Interviewer: The target is a glutathione S-transferase-related transmembrane protein from Bacteria, and the sequence shown may be only one of its domains.
Target sequence: MTSTATTSATHELSLSRTLAAPRHAVFRAWTDPTLLKQWFAPRPWSVSEAKLDVRPGGSNFIVMRSPDGQDYPNRGVYLEVVENERLVITDAYSEAWVPSEKPFITIILTFEEEVGDPGKTRYTARVRHWTAEDRETHEGMGFHEGWGRCTDQLEELAARL
Starting nanobody, numbered sequentially along the chain: QVQLQESGGGLVQAGGSLRLSCAASGRTSSIYIMGWFRQAPGKEREFVTAISPMGGVLNYADSVKGRFTISRDNAKNTAYLQMNSLKPEDTAVYYCAGTEGLRGYREEDYDYWGQGTQVTVSS

The predicted pose of the binder on its target:
Amino acid sequence: MTSTATTSATHELSLSRTLAAPRHAVFRAWTDPTLLKQWFAPRPWSVSEAKLDVRPGGSNFIVMRSPDGQDYPNRGVYLEVVENERLVITDAYSEAWVPSEKPFITIILTFEEEVGDPGKTRYTARVRHWTAEDRETHEGMGFHEGWGRCTDQLEELAARL
Amino acid sequence: QVQLQESGGGLVQAGGSLRLSCAASGRTSSIYIMGWFRQAPGKEREFVTAISPMGGVLNYADSVKGRFTISRDNAKNTAYLQMNSLKPEDTAVYYCAGTEGLRGYREEDYDYWGQGTQVTVSS
Repeated sequence: MTSTATTSATHELSLSRTLAAPRHAVFRAWTDPTLLKQWFAPRPWSVSEAKLDVRPGGSNFIVMRSPDGQDYPNRGVYLEVVENERLVITDAYSEAWVPSEKPFITIILTFEEEVGDPGKTRYTARVRHWTAEDRETHEGMGFHEGWGRCTDQLEELAARL
Repeated sequence: QVQLQESGGGLVQAGGSLRLSCAASGRTSSIYIMGWFRQAPGKEREFVTAISPMGGVLNYADSVKGRFTISRDNAKNTAYLQMNSLKPEDTAVYYCAGTEGLRGYREEDYDYWGQGTQVTVSS
């Protein structure tokens, strides 16, 4: 058996898109619970509850609801908040600073103006996992399709703000 | 409290098919991933497959890939394991398991377990 060192590239999934919306609108859609509820879950799933304390150490609580009415809560904390530029969110803590029993991801979001076009956003989501197996499992569950659909919904909403 | 109840096990000839069901009851928000494990006589319990509520299949064990299919009916809180082209090597107690977490490929990832249902494949 060959021993293989694990790298950060083997633990990460990512999505990069240029969105037809200014970064303040994309950032607001991520940070206002009333707006987040409109786009965060891939339709026909919905968000039944969103409580966002957007500050380093603040709680992130989002309940996704299946079309048949089952609720799936997600808890985490913000690690970094840089207005209109960057958000880092992790489920390593259920609230600051209560460790989670089953951490899965840390999400790194960046929002940059498109060069020469402040009406567009270079949007990147980098999702870090604790093991290569967790990354592989997340990809197999449909990460690219699911996050892509949600990003389409985000763009639609942000374009109207 | 969550309870998991397996059904559909039994005796089948090699090459045959069976469909296992796992019905969850109790707190519906306590189960995100539903999975199947199996334990053959004298062996450790091993992962077979698992599924998310959005229908994403986490993986299939190599020994069952292409022959077994997992599915899930969220309205009934039930997961199914369709087992085709059964072999004597598939003889085992099949266990349903559930977890609130987003990971589900190891025994320790699971919070809830059924009592198991016997599948016996005769040659």
Everything said here about structure and binding is inferred by computation; none of it has been observed in an experiment.

Interviewer: Suppose Y110M/D111E were introduced into the binder. What would happen to its binding?

Designer: It would probably weaken severely, so the baseline stays as it is. Both residues sit in CDR3. Binder Tyr110 has no steady target contact, but Asp111 forms a salt bridge with target Lys102. The mutant settles into no reliable pose. Glutamate keeps the negative charge but is longer, which may not suit this spot; with two swaps together, neither can be singled out.

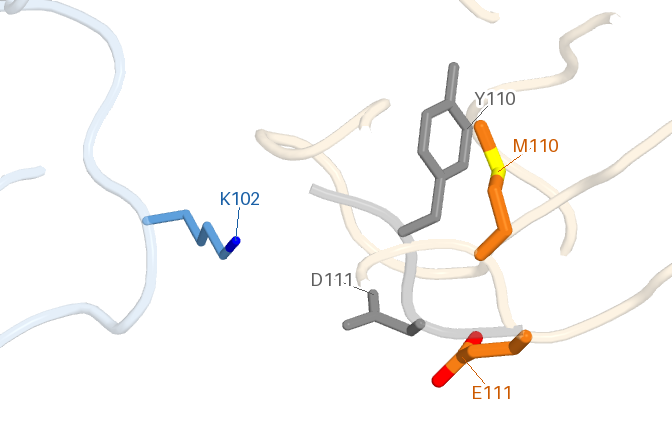
Close-up of Y110M/D111E near target Lys102, with the old side chains gray, the new ones orange and the target blue. Only one of the repeated predictions is pictured each time, with dashes for its possible hydrogen bonds; a bond that most other predictions lack is treated as absent in the text.

Interviewer: I wonder if you could help me understand the effect of I31L on how well the binder recognises the target.

Designer: Predicted recognition looks essentially the same, and the baseline is kept. Ile31, in CDR1, only grazes target Tyr72, and so does Leu31. Exchanging one greasy side chain for another of equal size at the rim of the interface plausibly changes little.

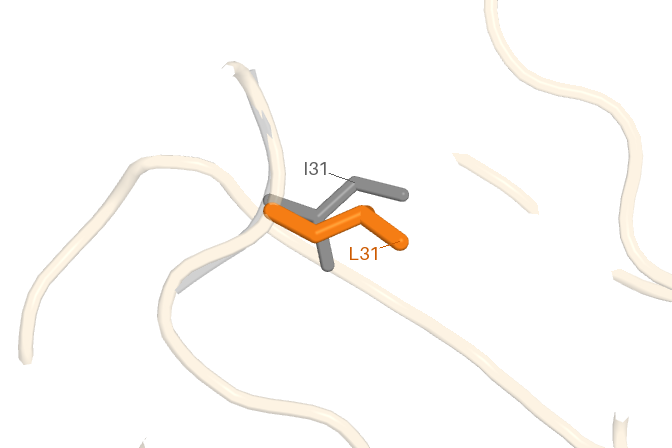
Close-up of I31L in CDR1, with no target residue near enough to be drawn.

Interviewer: With respect to the target, does the R103Y variant of the binder bind more tightly than the baseline?

Designer: No; predicted binding is far weaker, and the swap is dropped. In the baseline, Arg103 in CDR3 forms a salt bridge with target Asp134 and hydrogen-bonds to the backbone of target Pro103. No dependable pose emerges with Tyr103. Tyrosine has no positive charge to offer Asp134, which is a likely reason.

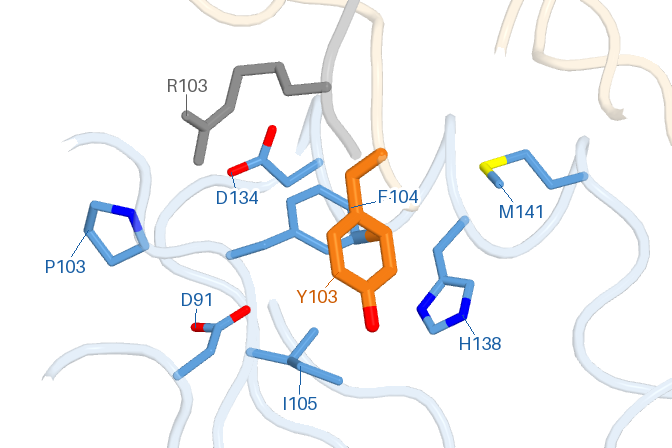
Close-up of R103Y among target residues Asp91, Pro103, Phe104, Ile105, Asp134, His138 and Met141.

Interviewer: Does T99Q disrupt the binder's association with the target?

Designer: Yes, association is predicted to be badly disrupted, so the baseline stands. Thr99, in CDR3, hydrogen-bonds to target Lys102. Glutamine is also polar, yet the model finds no trustworthy pose for it. Its greater length may be hard to fit, though the contacts can't confirm that.

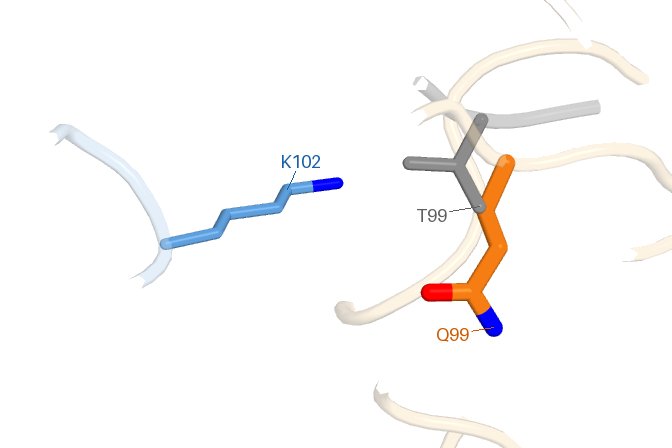
Close-up of T99Q beside target Lys102.

Interviewer: Is L102G likely to make the binder stickier toward the target?

Designer: No, it is likely much less sticky by prediction, and the baseline is unchanged. Leu102 in CDR3 rests against target Phe104. Glycine has no side chain to cover that aromatic ring, and the predicted pose falls apart. Losing the greasy contact is the probable cause.

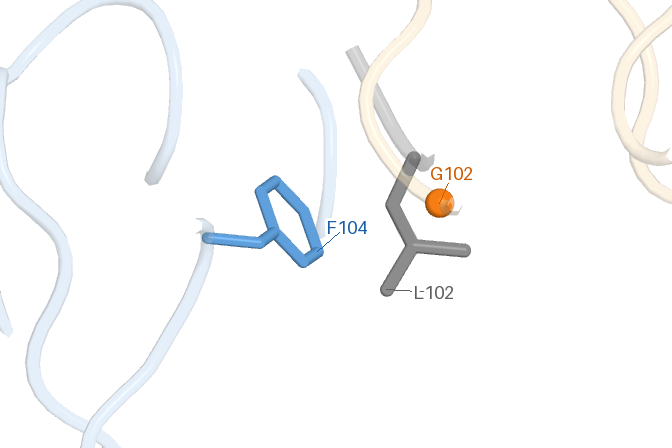
Close-up of L102G beside target Phe104.

Interviewer: Estimate whether I33F/D109Q improves, impairs, or maintains binding.

Designer: It likely impairs binding, on the predictions, and goes no further. In CDR1, Phe33 makes fuller contact with target Met141 than Ile33 did. In CDR3, however, Gln109 loses the hydrogen bond that Asp109's backbone makes to target Lys102. Binder Tyr32 also comes away from target Tyr72, while Arg103 gains contact with target Phe104. The losses seem to outweigh the gains, but the pair can't be untangled.

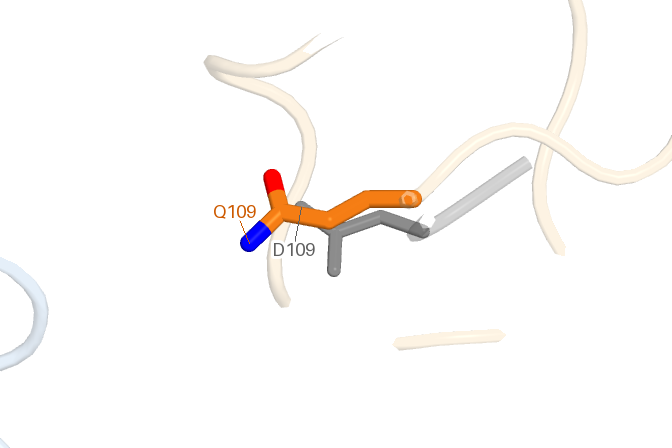
Close-up of D109Q in CDR3, with no target residue near enough to be drawn.

Interviewer: Suppose R103N were introduced into the binder. What would happen to its binding?

Designer: It would probably weaken greatly, so Arg103 remains in the baseline. Asparagine is polar but shorter and uncharged, so it can't replace the salt bridge to target Asp134. As with tyrosine here, no convincing pose results, which fits a need for positive charge.

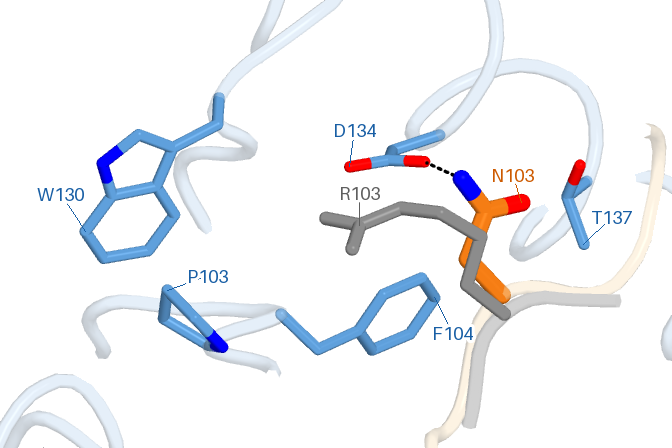
Close-up of R103N near target residues Pro103, Phe104, Trp130, Asp134 and Thr137.

Interviewer: I wonder if you could help me understand the effect of L58F/D111F on how well the binder recognises the target.

Designer: Predicted recognition suffers heavily, and the baseline holds. Leu58 in CDR2 lies against target Thr137 and Met141; Asp111 in CDR3 pairs with target Lys102. The modelled complex loses its definite pose. Phenylalanine at 111 can't supply the negative charge, a plausible reason, but the bulkier Phe58 could also contribute.

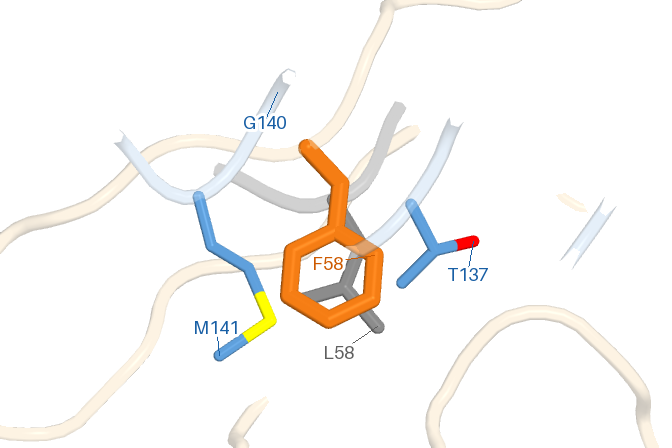
Close-up of L58F near target residues Thr137, Gly140 and Met141.

Interviewer: With respect to the target, does the G56Y variant of the binder bind more tightly than the baseline?

Designer: No, predicted binding is essentially unchanged, and the swap isn't adopted. Gly56 in CDR2 just brushes target Met141. Tyr56 covers Met141 and Gly142 and hydrogen-bonds to target Glu145, while Arg103 gains contact with Phe104. The contacts don't show why these additions bring no benefit.

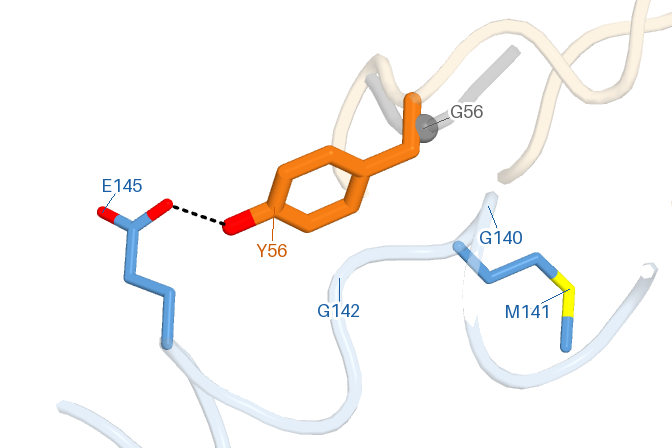
Close-up of G56Y with target residues Gly140, Met141, Gly142 and Glu145.

Interviewer: Does S29N/M54F disrupt the binder's association with the target?

Designer: No, association is predicted to be unaffected, and the baseline is retained. Asn29 in CDR1 makes only glancing contacts, as Ser29 did. In CDR2, Phe54 covers the same target residues as Met54: Pro42, Trp45 and Met64. One large hydrophobic side chain appears able to stand in for the other.

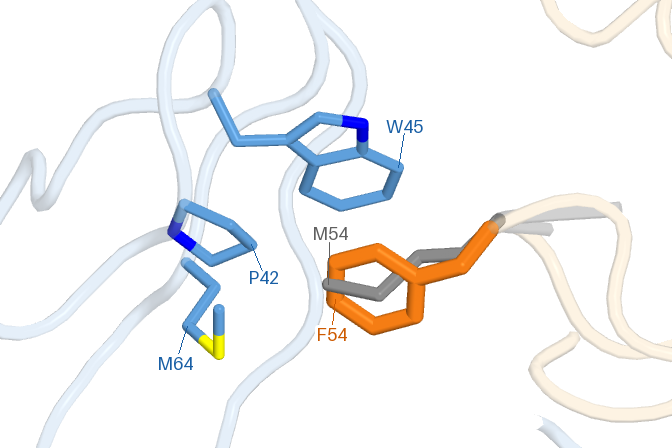
Close-up of M54F against target residues Pro42, Trp45 and Met64.

Interviewer: Is L102Y likely to make the binder stickier toward the target?

Designer: Yes, it is likely stickier, by a clear predicted margin, and L102Y joins the baseline. Tyr102 still lies against target Phe104, as Leu102 did, and adds a hydrogen bond to target Asn74. Arg103 also reaches Phe104. Tyrosine's mix of aromatic ring and polar group plausibly suits this pair of neighbors.

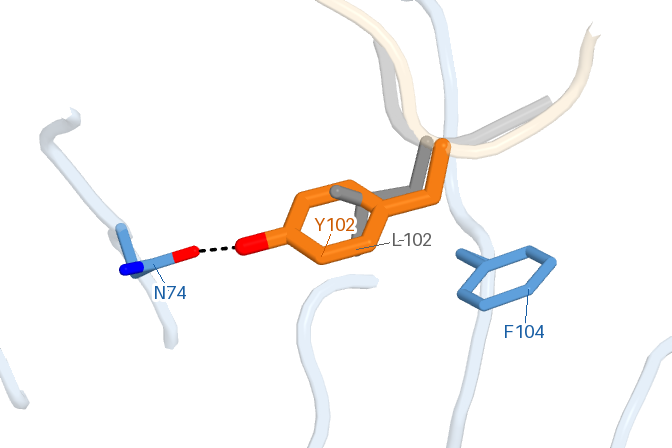
Close-up of L102Y with target residues Asn74 and Phe104.

Interviewer: Estimate whether P53G/Y102V, made on that new baseline, improves, impairs, or maintains binding.

Designer: It likely impairs binding severely, on the predictions, so both original residues stay. Pro53 in CDR2 lies on target Trp45 and Tyr72, a surface glycine can't cover. Val102 can't make tyrosine's side-chain hydrogen bond to Asn74. Either loss could matter, and the mutant has no reliable pose to help apportion blame.

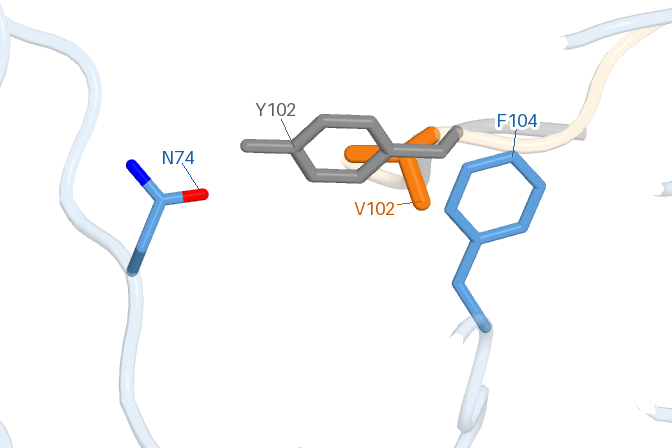
Close-up of Y102V near target residues Asn74 and Phe104.

Interviewer: Suppose S30G/Y102P were introduced into the binder. What would happen to its binding?

Designer: It would probably weaken, and the baseline is kept. In CDR1, neither Ser30 nor Gly30 steadily touches the target. Pro102 keeps the contact with target Phe104 but loses the hydrogen bond to Asn74, and binder Tyr105 loses its own to target Asp134. Those lost polar contacts are a reasonable explanation, though two swaps were made.

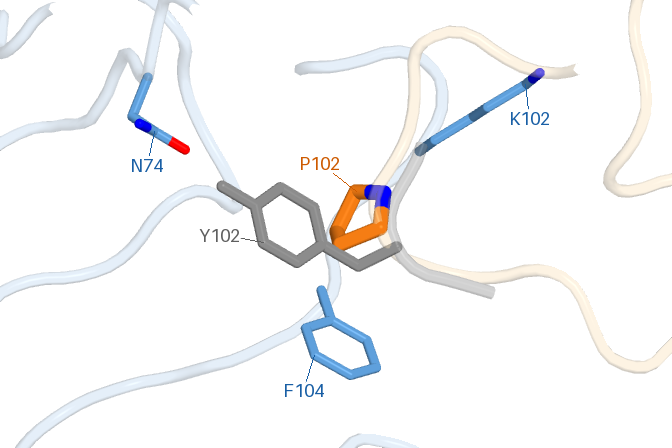
Close-up of Y102P with target residues Asn74, Lys102 and Phe104.

Interviewer: I wonder if you could help me understand the effect of L58T on how well the binder recognises the target.

Designer: Predicted recognition looks essentially the same, and Leu58 stays in the baseline. Thr58 still touches both target Thr137 and Met141. Threonine is smaller and more polar, but evidently keeps enough contact in the model.

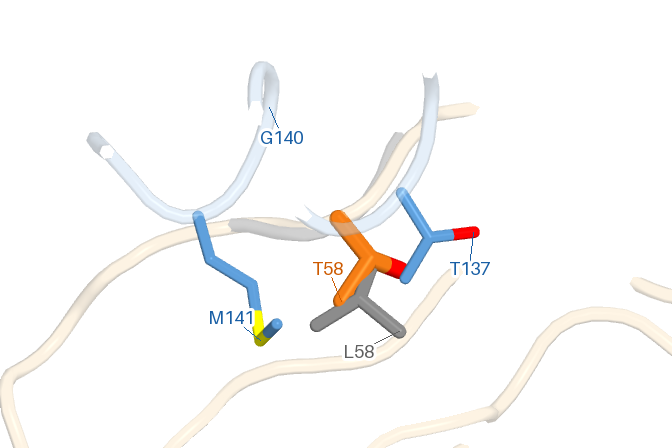
Close-up of L58T with target residues Thr137, Gly140 and Met141.

Interviewer: With respect to the target, does the Y32I/Y102L variant of the binder bind more tightly than the baseline?

Designer: No; predicted binding is weaker, and the baseline keeps both tyrosines. Ile32 in CDR1 still covers target Tyr72, and Leu102 still covers Phe104, but the hydrogen bond to Asn74 disappears. That loss is the visible difference, though the swap at 32 may also play a part.

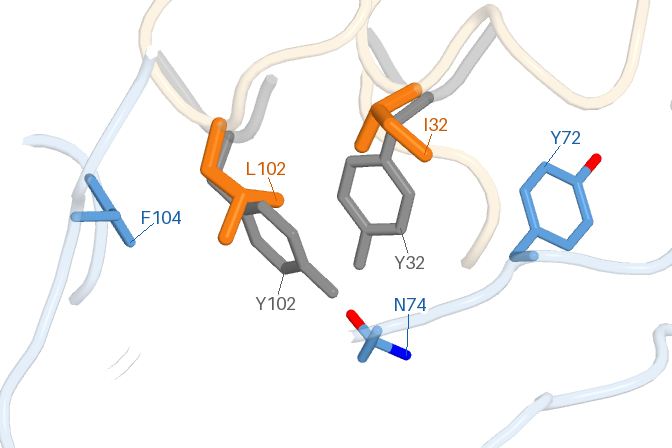
Close-up of Y32I/Y102L with target residues Tyr72, Asn74 and Phe104.

Interviewer: Does G56A/G104P disrupt the binder's association with the target?

Designer: No, association is predicted to be clearly promoted, and both swaps enter the baseline. Ala56 in CDR2 now rests on target Met141, and Pro104 in CDR3 on target Thr137. Tyr102 also reaches Met141. Met54 loses Met64, and Tyr105 loses its contacts with Asp134 and Thr137. Small hydrophobic additions may explain the gain, but the two can't be separated.

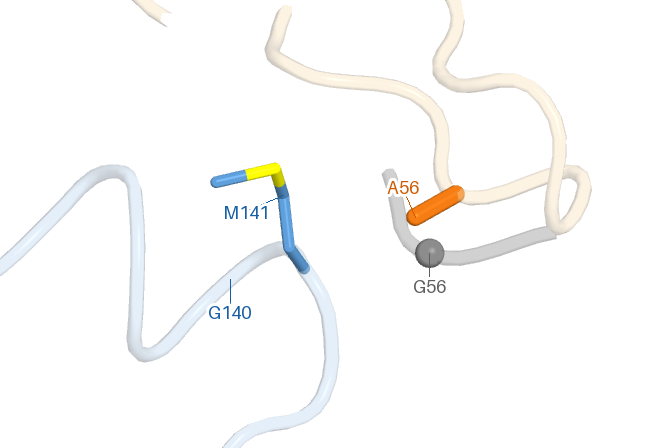
Close-up of G56A near target residues Gly140 and Met141.

Interviewer: Is L58T/Y105G, on this updated baseline, likely to make the binder stickier toward the target?

Designer: Yes, it is likely stickier, plainly so in the predictions, and both swaps are carried forward. Thr58 touches target Thr137 as well as Met141. Gly105 gives up Tyr105's contact with target Glu133, while Arg103 gains Lys102 and Pro103, and Pro104 gains Met141. Thr99 loses its hydrogen bond to Lys102. L58T alone was neutral on an earlier baseline, so Y105G may matter more, but that isn't isolated.

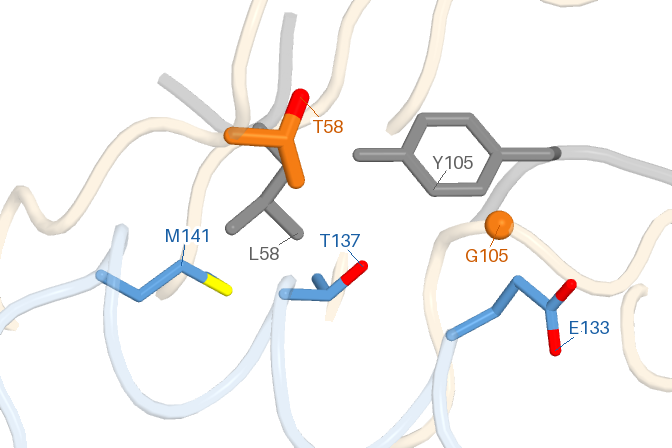
Close-up of L58T/Y105G with target residues Glu133, Thr137 and Met141.

Interviewer: Estimate whether T28S improves, impairs, or maintains binding.

Designer: It likely impairs binding, on the predictions, and Thr28 stays. This CDR1 residue merely grazes target Gln70, and serine, one methyl group smaller, doesn't steadily touch it. So slight a contact hardly accounts for the result.

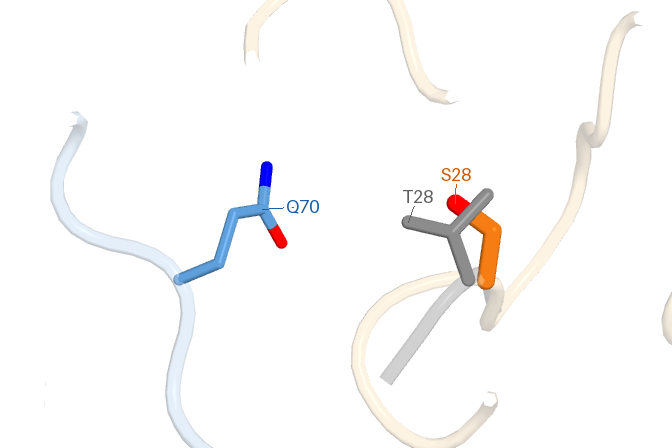
Close-up of T28S near target Gln70.

Interviewer: Which design stands best overall?

Designer: The one carrying G56A, L58T, L102Y, G104P and Y105G, predicted to bind far better than the starting nanobody.
Best design: QVQLQESGGGLVQAGGSLRLSCAASGRTSSIYIMGWFRQAPGKEREFVTAISPMGAVTNYADSVKGRFTISRDNAKNTAYLQMNSLKPEDTAVYYCAGTEGYRPGREEDYDYWGQGTQVTVSS

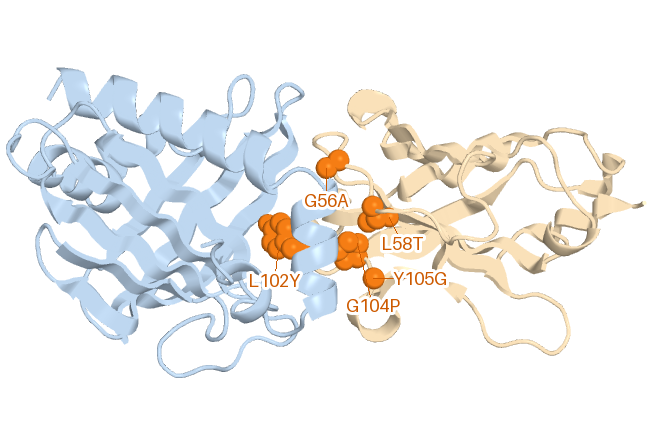
The whole final complex, target pale blue and binder pale orange, with the side chains that differ from the start as orange spheres.

Interviewer: So what does this target want from a binder?

Designer: The predictions favor a CDR3 that matches charge. Keep arginine at 103, near target Asp134 and Pro103: both uncharged replacements fail badly. Keep Asp111 opposite target Lys102, although both swaps there came with another. Thr99 tolerates glutamine poorly, yet its hydrogen bond is absent from the best design, so that bond can't be the whole story.

At 102, tyrosine is favored for covering Phe104 and hydrogen-bonding to Asn74. Leucine is a weaker substitute, and glycine should be avoided; valine and proline also look poor, though each was tested with a partner.

In CDR2, position 54 wants a large hydrophobic side chain against Pro42 and Trp45, and proline at 53 looks worth keeping. Around Met141 and Thr137, small residues serve well: Ala56, Thr58 and Pro104 all sit in the best design, though their separate shares are unknown. More contact isn't automatically better, as Tyr56 shows.